# A nanobody against a BrnT family toxin, side chain by side chain

The surface this nanobody covers on its target, a bacterial BrnT family toxin, takes in the N-terminus, the end of a helix with the loop that follows it, and parts of the neighbouring strands. It offers a mixture of hydrophobic side chains, polar side chains and exposed backbone.

Target sequence: MYFEWDEKKNKTNIKKHGISFEEACQIFTDPHLLLIPDPCDSEERWNAIGFVETILFVVYTERNDGTLRIISARKANKEEINGYKNNDFRRN

Starting nanobody: EVQLVESGGGLVQPGRSLTLSCAASGFTISYYSMGWYRQAPGKQRELVAAILNSLTRYADSVKGRFTISRDNAKNSIYLQMNSLRPEDTALYYCAAIQYRRGRREYWGQGTQVTVSS

The two are predicted to dock like this:
């Protein structure tokens, strides 16, 4: 699975949120990763909520070749954290 | 037909080592988050180790003892388990998780690891 992003956006994201897109990719090894489809227009966007050192909210899209394009990454807010903690597909 | 086939489990004494193998067919593992999970009787299934490209994640209880690896040419992943403890006794599953168009999961049947004197 390959990742890509705009490096200028990565630098802006680090300055704004303290999170690199390199770090954000690690959520995809989280067994409890929560995916929420984004009601975006023609672009298939996903909101991913996953744990690295804290719970992150990551927006990504899929490229035609299966590459995941990282759009933004930030710490999850209270409601997103609660949604992540209450979503337990893996316990059943 | 998608299949994940685990092998390499067995009965071993504490402090010994085992290597688990998982061979995938019907898909290419390089497009997936691959992992080893385990379930002891009466407990919930837990992540042991995951690998996605060069990224790895380990459960705290196995860090420094277990190593996950990937061989794309053989379409296989491995779990090197060193310094085994009785609490590592479990059914070990190979899993493949895709994050394209939502979450899709494939699971193997599991291989038993028993660590006992």

Every structure and every effect on binding described here comes from computation, not from an experiment. Residues are numbered sequentially along each chain, without an antibody numbering scheme. Mutations are always in the binder, and each candidate is built from and compared with the incumbent, the best design so far.

## The target helix and its surroundings

Candidate 1 is L55I+R101G. In CDR2, L55 rests against target C25 and Q26. In CDR3, R101 forms a salt bridge with target E44, and its backbone hydrogen bonds to target E62. Would you expect the pair to destabilise the complex?

Result: No, the complex is predicted to be stabilised, and this becomes the incumbent. I55 keeps the leucine's contacts and adds target T29, while G101 gives up the salt bridge but keeps the backbone bond. A β-branched side chain may fit the helix better, though this candidate alone cannot separate the mutations.

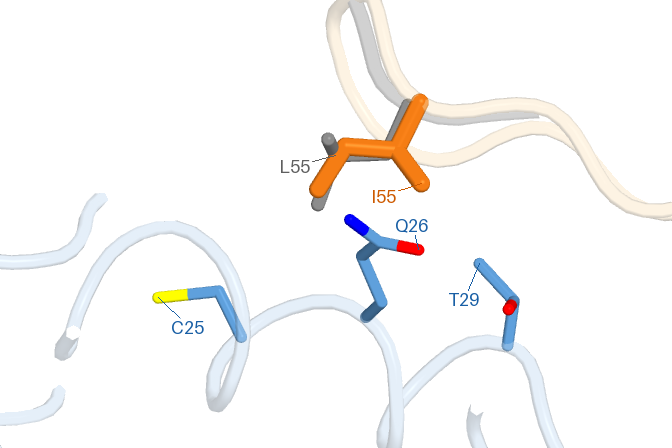
L55I beside target C25, Q26 and T29, with the old side chain gray, the new one orange and target residues blue. Only one of the repeated predictions is pictured each time, with dashes for its possible hydrogen bonds; the text goes by what most predictions agree on, which may be fewer bonds.

Candidate 2 is Y32I+R57F. Y32, in CDR1, only grazes target M1. R57, in CDR2, hydrogen bonds to the backbone of target Q26, T29 and F51 and to the T29 side chain, and lies against T29 and D30. Does the pair do anything to binding at all?

Result: Not really, predicted binding is about the same, and the incumbent stays. The binder docks differently, however, with F57 on target I36 and P39 and I32 making no lasting contact. The tie therefore does not show that phenylalanine can do the arginine's job.

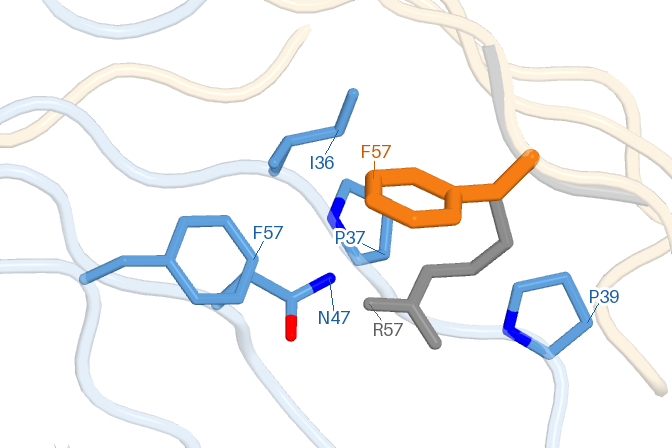
R57F near target I36, P37 and P39, with the incumbent overlaid on the candidate's pose.

Candidate 3 is S33T, in CDR1, where the serine hydrogen bonds to the backbone of target F28. Before it goes on an order sheet, tell me: does it hurt binding?

Result: No, it is predicted to help, and T33 joins the incumbent. Threonine keeps the hydrogen bond and also presses against target T29. Its extra methyl group probably adds packing while leaving the hydroxyl in place.

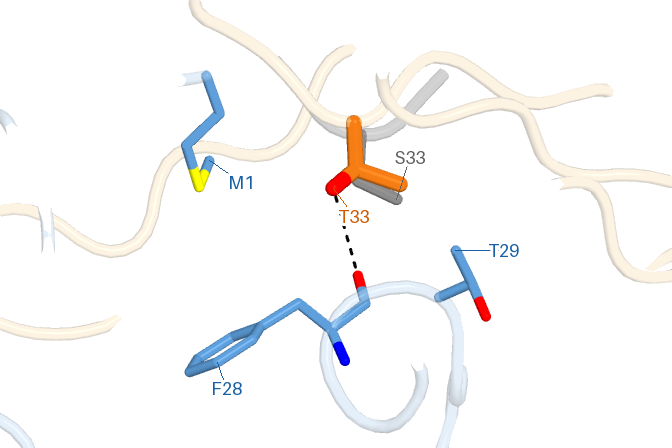
S33T with target M1, F28 and T29.

Candidate 4 is L52W+E105D. L52, in CDR2, nestles among target M1, F3, F28 and T29, whereas E105, in CDR3, has no lasting contact. Would you expect a less stable complex?

Result: Yes, the complex is predicted to be far less stable. The binder shifts, placing W52 on target L34, I36, I49, E80 and G83, with D105 brushing target W46. The indole is plausibly too large for the leucine's niche, although E105D is not tested alone.

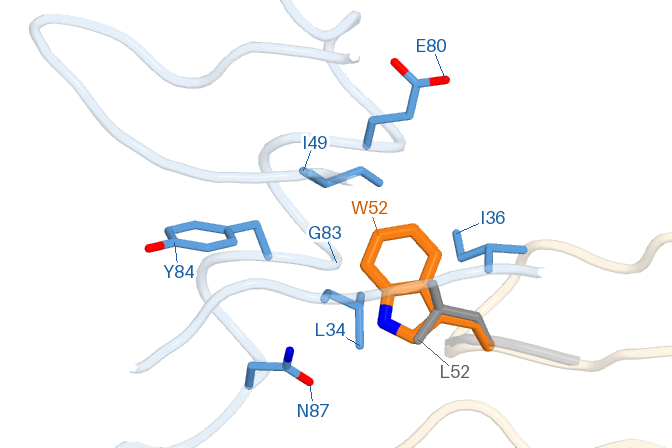
L52W near target L34, I36, I49, E80 and G83, with the incumbent overlaid on the candidate's pose.

## The target's N-terminus

Candidate 5 is Y31R+I97T. Y31, in CDR1, leans on target Y2, and I97, in CDR3, just reaches target M1. Do these mutations change binding at all?

Result: Yes, they strengthen predicted binding, and both enter the incumbent. R31 still lies against target Y2 and adds a hydrogen bond to the backbone of target D65, while T97 stays marginal. Arginine can pack with its stem and bond with its tip, which may explain the gain, but the credit belongs to the pair.

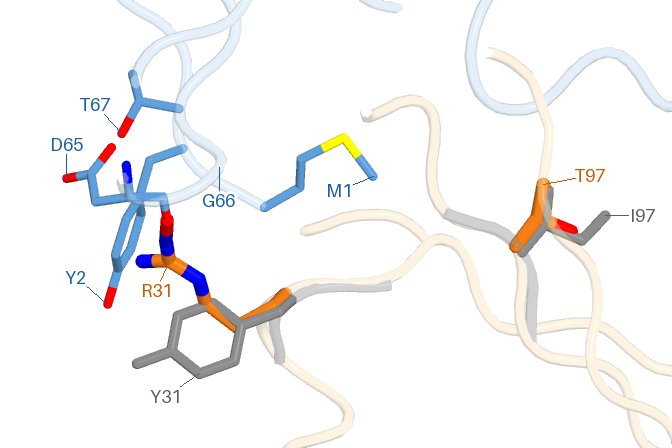
Y31R+I97T with target M1, Y2 and D65.

Candidate 6 is L52E+T97I. It puts an acid where leucine meets target M1, F3, F28 and T29, and restores isoleucine where threonine skims target M1. Before we order it, does binding suffer?

Result: Yes, predicted binding suffers badly, and no reliable docking arrangement emerges. Burying a carboxylate among largely hydrophobic residues is a likely cost, though the reversal at position 97 may contribute.

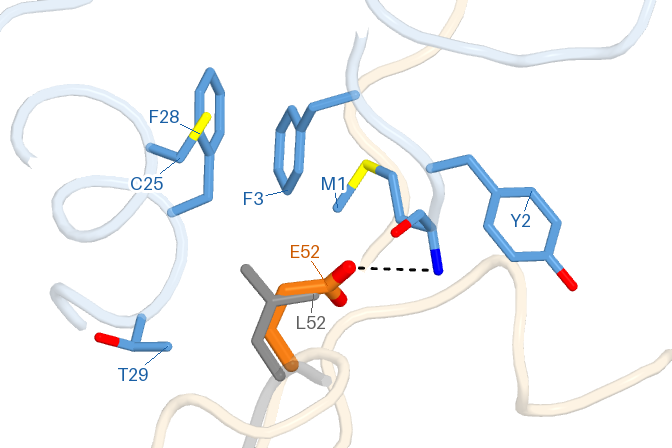
L52E with target M1, F3, F28 and T29.

Candidate 7 is N53R+G102H. N53, in CDR2, hydrogen bonds to the backbone of target M1, and G102, in CDR3, lightly contacts target L35, W46 and E62. Should we expect this to destabilise the complex?

Result: Yes, a large destabilisation is predicted, and the binder cannot be placed with confidence. Both replacements are bulkier and might crowd the target, but there are no contacts to show which matters.

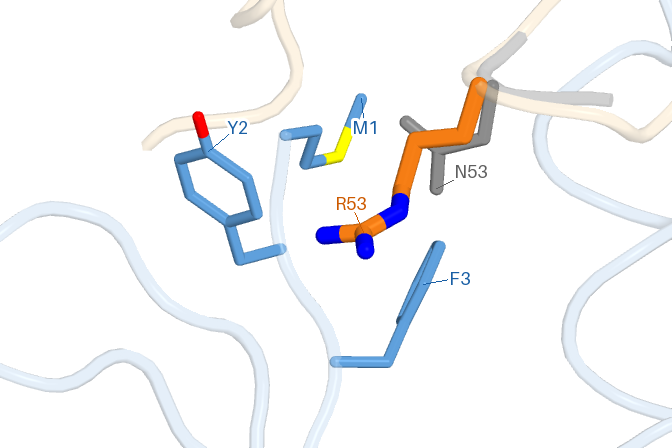
N53R with target M1, Y2 and F3.

## The helix end and the loop beyond it

Candidate 8 is A50S+R103D. A50, in CDR2, grazes target T29. R103, in CDR3, hydrogen bonds to the backbone of target P31 and L33 and rests on L33. Does binding respond?

Result: Yes, it is predicted to weaken sharply, with no dependable pose. Aspartate is short and its side chain cannot donate hydrogen bonds to backbone carbonyls, so it probably cannot stand in for arginine. The serine's share is unknown.

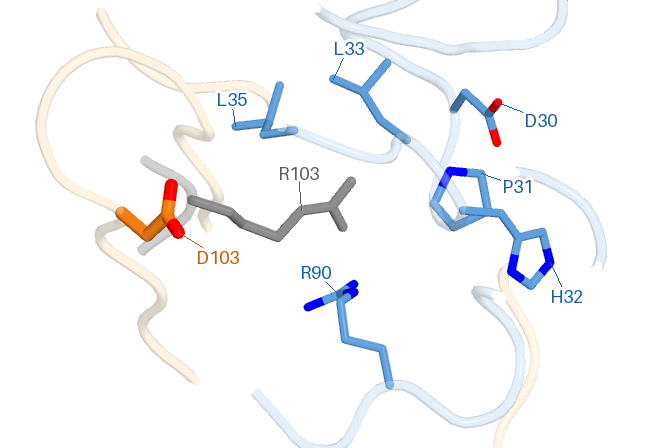
R103D near target P31, H32 and L33, with the candidate overlaid on the incumbent's pose.

Candidate 9 is R57H+G102Y. It replaces the arginine bonded to target Q26, T29 and F51 and the glycine close to target L35, W46 and E62. Before you order this one, does it hurt binding?

Result: Yes, the predicted loss is large. In a changed pose, H57 lies on target I36 and Y102 finds no steady partner. Histidine probably cannot span the arginine's hydrogen bonds, but candidate 2 also loses those and ties, so the tyrosine may matter too.

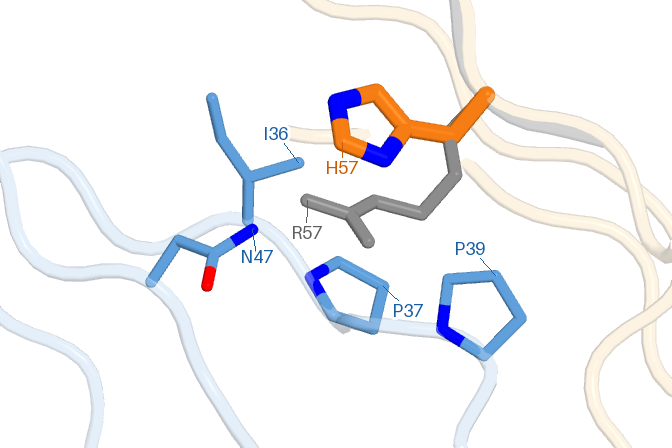
R57H near target I36, P37 and P39, with the incumbent overlaid on the candidate's pose.

Candidate 10 is Y32T+T33S. Y32 brushes target M1, while T33 bonds to the backbone of target F28 and touches T29. Would trimming both destabilise the complex?

Result: Yes, the modelled complex is less stable. T32 has no lasting contact, and S33 bonds to the backbone of target L35 instead. Binder Y99 gains packing on target L35 but loses its backbone bond to target Y60. The loss agrees with candidate 3's preference for threonine, though Y32T may add to it.

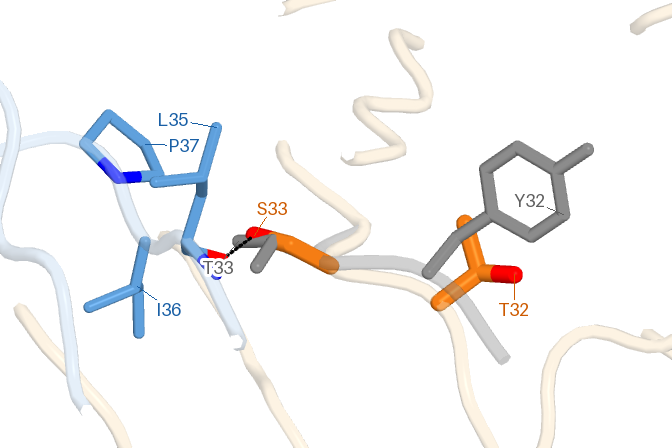
Y32T+T33S near target L35, I36 and P37, with the incumbent overlaid on the candidate's pose.

Candidate 11 is R103N alone, at the arginine that reaches the backbone of target P31 and L33. Does it do anything to binding?

Result: Yes, it weakens predicted binding. N103 only skims target L33 and L35, and the hydrogen bonds are gone. Asparagine can donate such bonds, so what it lacks is probably reach, and perhaps positive charge.

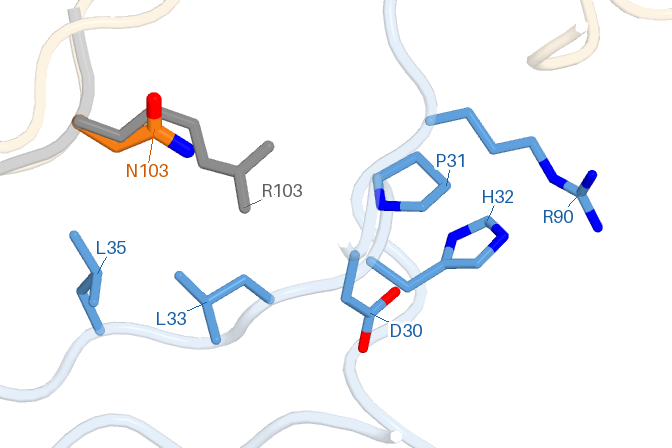
R103N with target P31, L33 and L35.

Candidate 12 is A50Q, at an alanine that scarcely meets target T29. Before it goes on the order sheet, is there a cost to binding?

Result: Yes, a heavy cost is predicted. Q50 does pack against target T29, but binder T33, Y37 and I55 lose their packing on target T29, P31 and C25, respectively. The longer side chain seems to wedge the surfaces apart. A residue with little contact can still matter by being small.

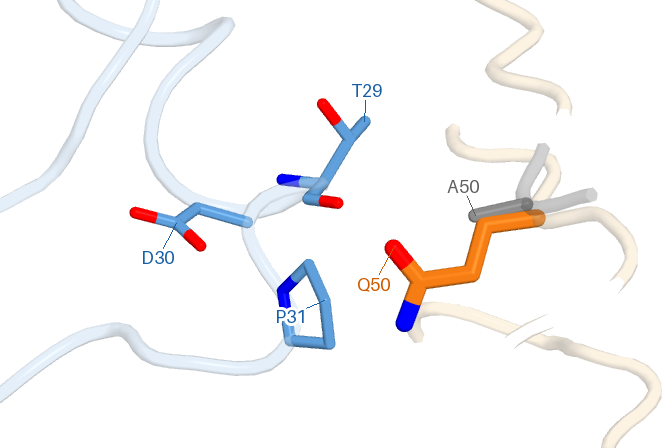
A50Q with target T29, D30 and P31.

## The patch around target F28

Candidate 13 is R31N+L52W. R31 engages target Y2 and the D65 backbone, and L52 sits against target M1, F3, F28 and T29. Would you expect the complex to be destabilised?

Result: Yes, severely so in the prediction. The binder relocates, with W52 on target L34, G83 and N87, and N31 against target D88 and R91, bonding to the latter's backbone. As in candidate 4, tryptophan accompanies a changed pose, which strengthens the suspicion that it does not fit.

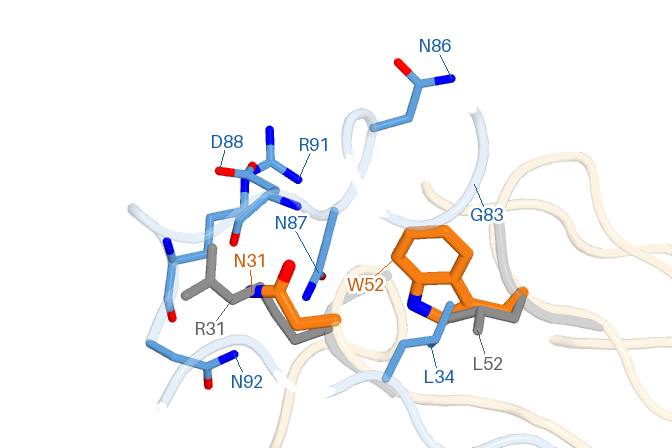
R31N+L52W near target L34, G83, N87, D88 and R91, with the incumbent overlaid on the candidate's pose.

Candidate 14 is T33W+R57K. T33 contacts target F28 and T29, and R57 bonds to target Q26, T29 and F51. Does this pair make any difference?

Result: Yes, computed binding is much weaker. W33 keeps the F28 backbone bond and covers target M1, F28 and T29, but K57 merely brushes target T29, D30 and F51. Binder Y37 and I55 lose target P31 and C25, respectively, and binder Y99 trades its bond to target Y60 for packing on L35 and L68. Tryptophan may displace its neighbours, and lysine's charge apparently cannot reproduce arginine's bonding pattern.

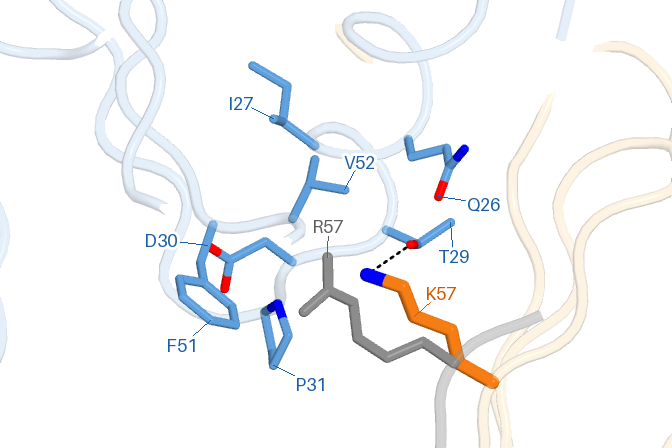
R57K with target Q26, T29, D30 and F51.

Candidate 15 is T33I+L52R. Both original residues touch target F28 and T29, and L52 also meets target M1 and F3. Before we order it, tell me: is binding harmed?

Result: Yes, predicted binding falls steeply, and no trustworthy pose is found. Isoleucine removes a hydroxyl, and arginine brings charge to a hydrophobic patch. Either could be responsible.

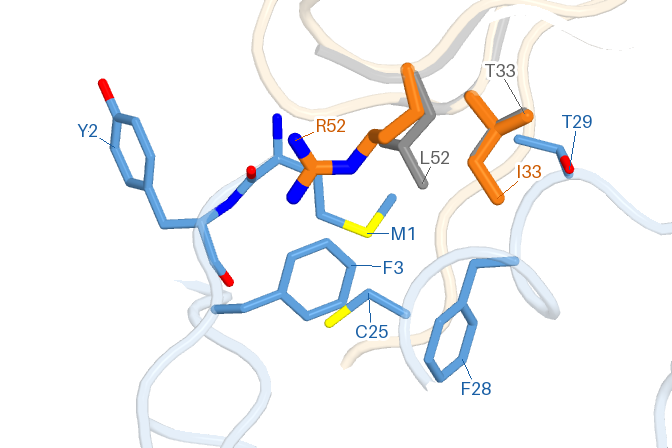
T33I+L52R near target M1, F3, F28 and T29, with the candidate overlaid on the incumbent's pose.

Candidate 16 is R57H+R103F. R57 bonds to the target backbone at Q26, T29 and F51, and R103 does so at P31 and L33. Would rings in their place destabilise the complex?

Result: Yes, the complex is expected to be much less stable, and its geometry is uncertain. Removing both long hydrogen bond donors plausibly releases the helix end and the adjoining loop together.

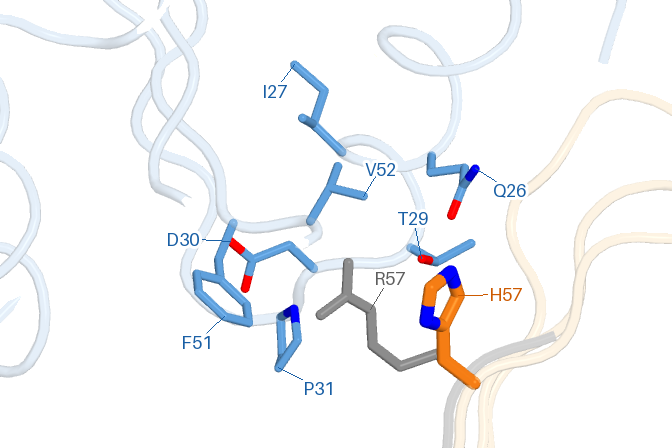
R57H near target Q26, T29, D30 and F51, with the candidate overlaid on the incumbent's pose.

## CDR3 and the target strands

Candidate 17 is G101R, restoring the starting residue where the glycine backbone bonds to target E62. Does it do anything to binding at all?

Result: Not really, it is predicted to be neutral, and the incumbent keeps glycine. R101 makes the same backbone bond, and the earlier salt bridge to target E44 does not return. This side chain seems to matter little, which points to L55I as the likelier source of candidate 1's gain.

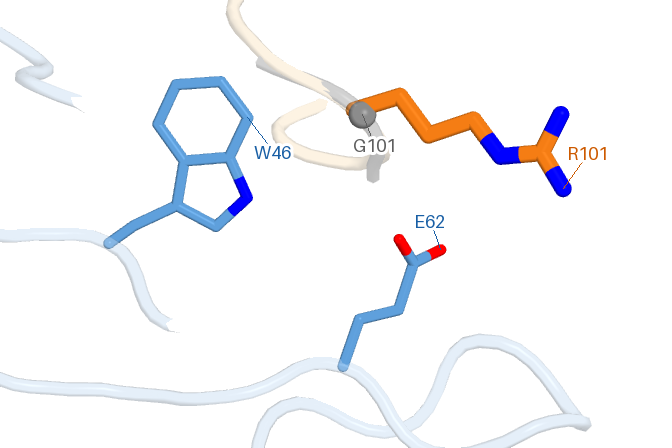
G101R with target W46 and E62.

Candidate 18 is Y99N. This CDR3 tyrosine lies against target M1, F28 and L33, hydrogen bonds to the F28 backbone, and uses its own backbone to bond to target Y60. Before it goes on order, does the swap hurt binding?

Result: Yes, predicted binding suffers greatly. The pose changes, and N99 only grazes target L35. Tyrosine probably anchors CDR3 by combining a broad ring with a distant hydroxyl, which a short amide cannot imitate.

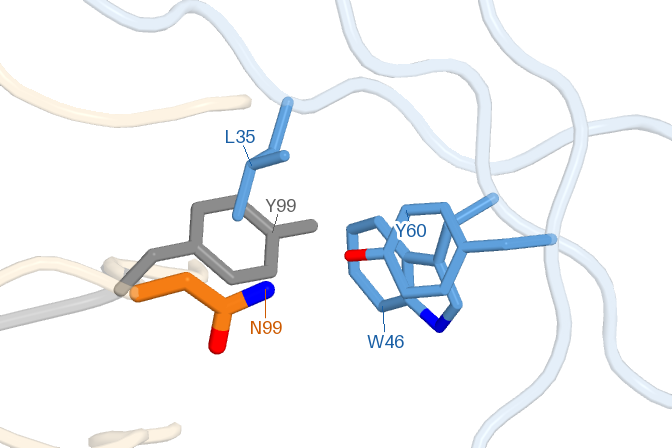
Y99N near target L35, W46 and Y60, with the incumbent overlaid on the candidate's pose.

Candidate 19 is T33E+G102P. T33 sits against target F28 and T29, and G102 skims target L35, W46 and E62. Would you expect these mutations to destabilise the complex?

Result: Yes, the predicted destabilisation is large, and no convincing pose remains. Glutamate may be poorly tolerated near target D30, and proline may distort CDR3, but no contacts are available to decide.

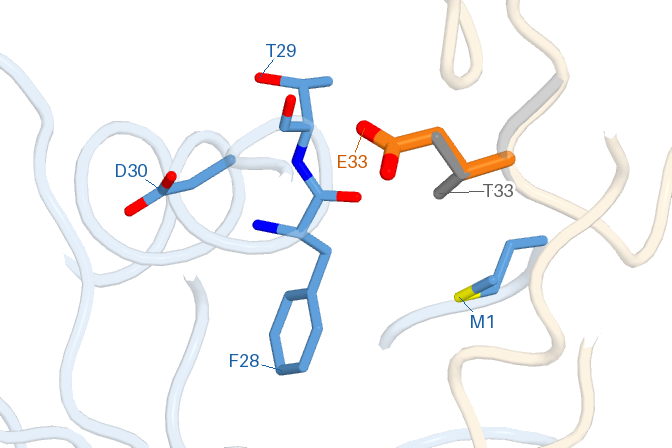
T33E near target F28, T29 and D30, with the candidate overlaid on the incumbent's pose.

## The whole interface

The best design of the series is candidate 5, carrying Y31R+S33T+L55I+I97T+R101G. Its predicted binding is far better than that of the start, and its modelled interface is moderately confident.

Final nanobody: EVQLVESGGGLVQPGRSLTLSCAASGFTISRYTMGWYRQAPGKQRELVAAILNSITRYADSVKGRFTISRDNAKNSIYLQMNSLRPEDTALYYCAATQYRGGRREYWGQGTQVTVSS

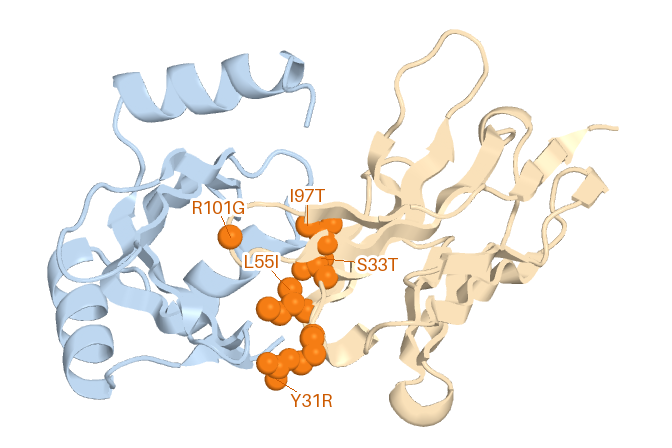
The final complex, with the target pale blue, the binder pale orange and side chains that differ from the start as orange spheres.

What does this target want from a binder? At the centre, the predictions favor tyrosine at binder position 99 and a medium-sized hydrophobic residue, leucine, at 52, both against target M1 and F28. Around target T29 they favor compact side chains: threonine at 33, alanine at 50 and probably isoleucine at 55.

Around that centre, they favor hydrogen bond donors that reach the target's exposed backbone. The evidence is cleanest for binder R103. Binder R57 appears important to this pose, although a differently docked candidate ties without it. Binder N53 and R31 fit the same pattern but are only changed alongside other residues, with R31 arriving together with T97. Position 101 accepts either glycine or arginine.

The predictions disfavor enlarging 50 to glutamine or shortening 99 or 103 to asparagine. Paired mutations also caution against bulk or charge at 33 and 52, and against replacing the glycine at 102.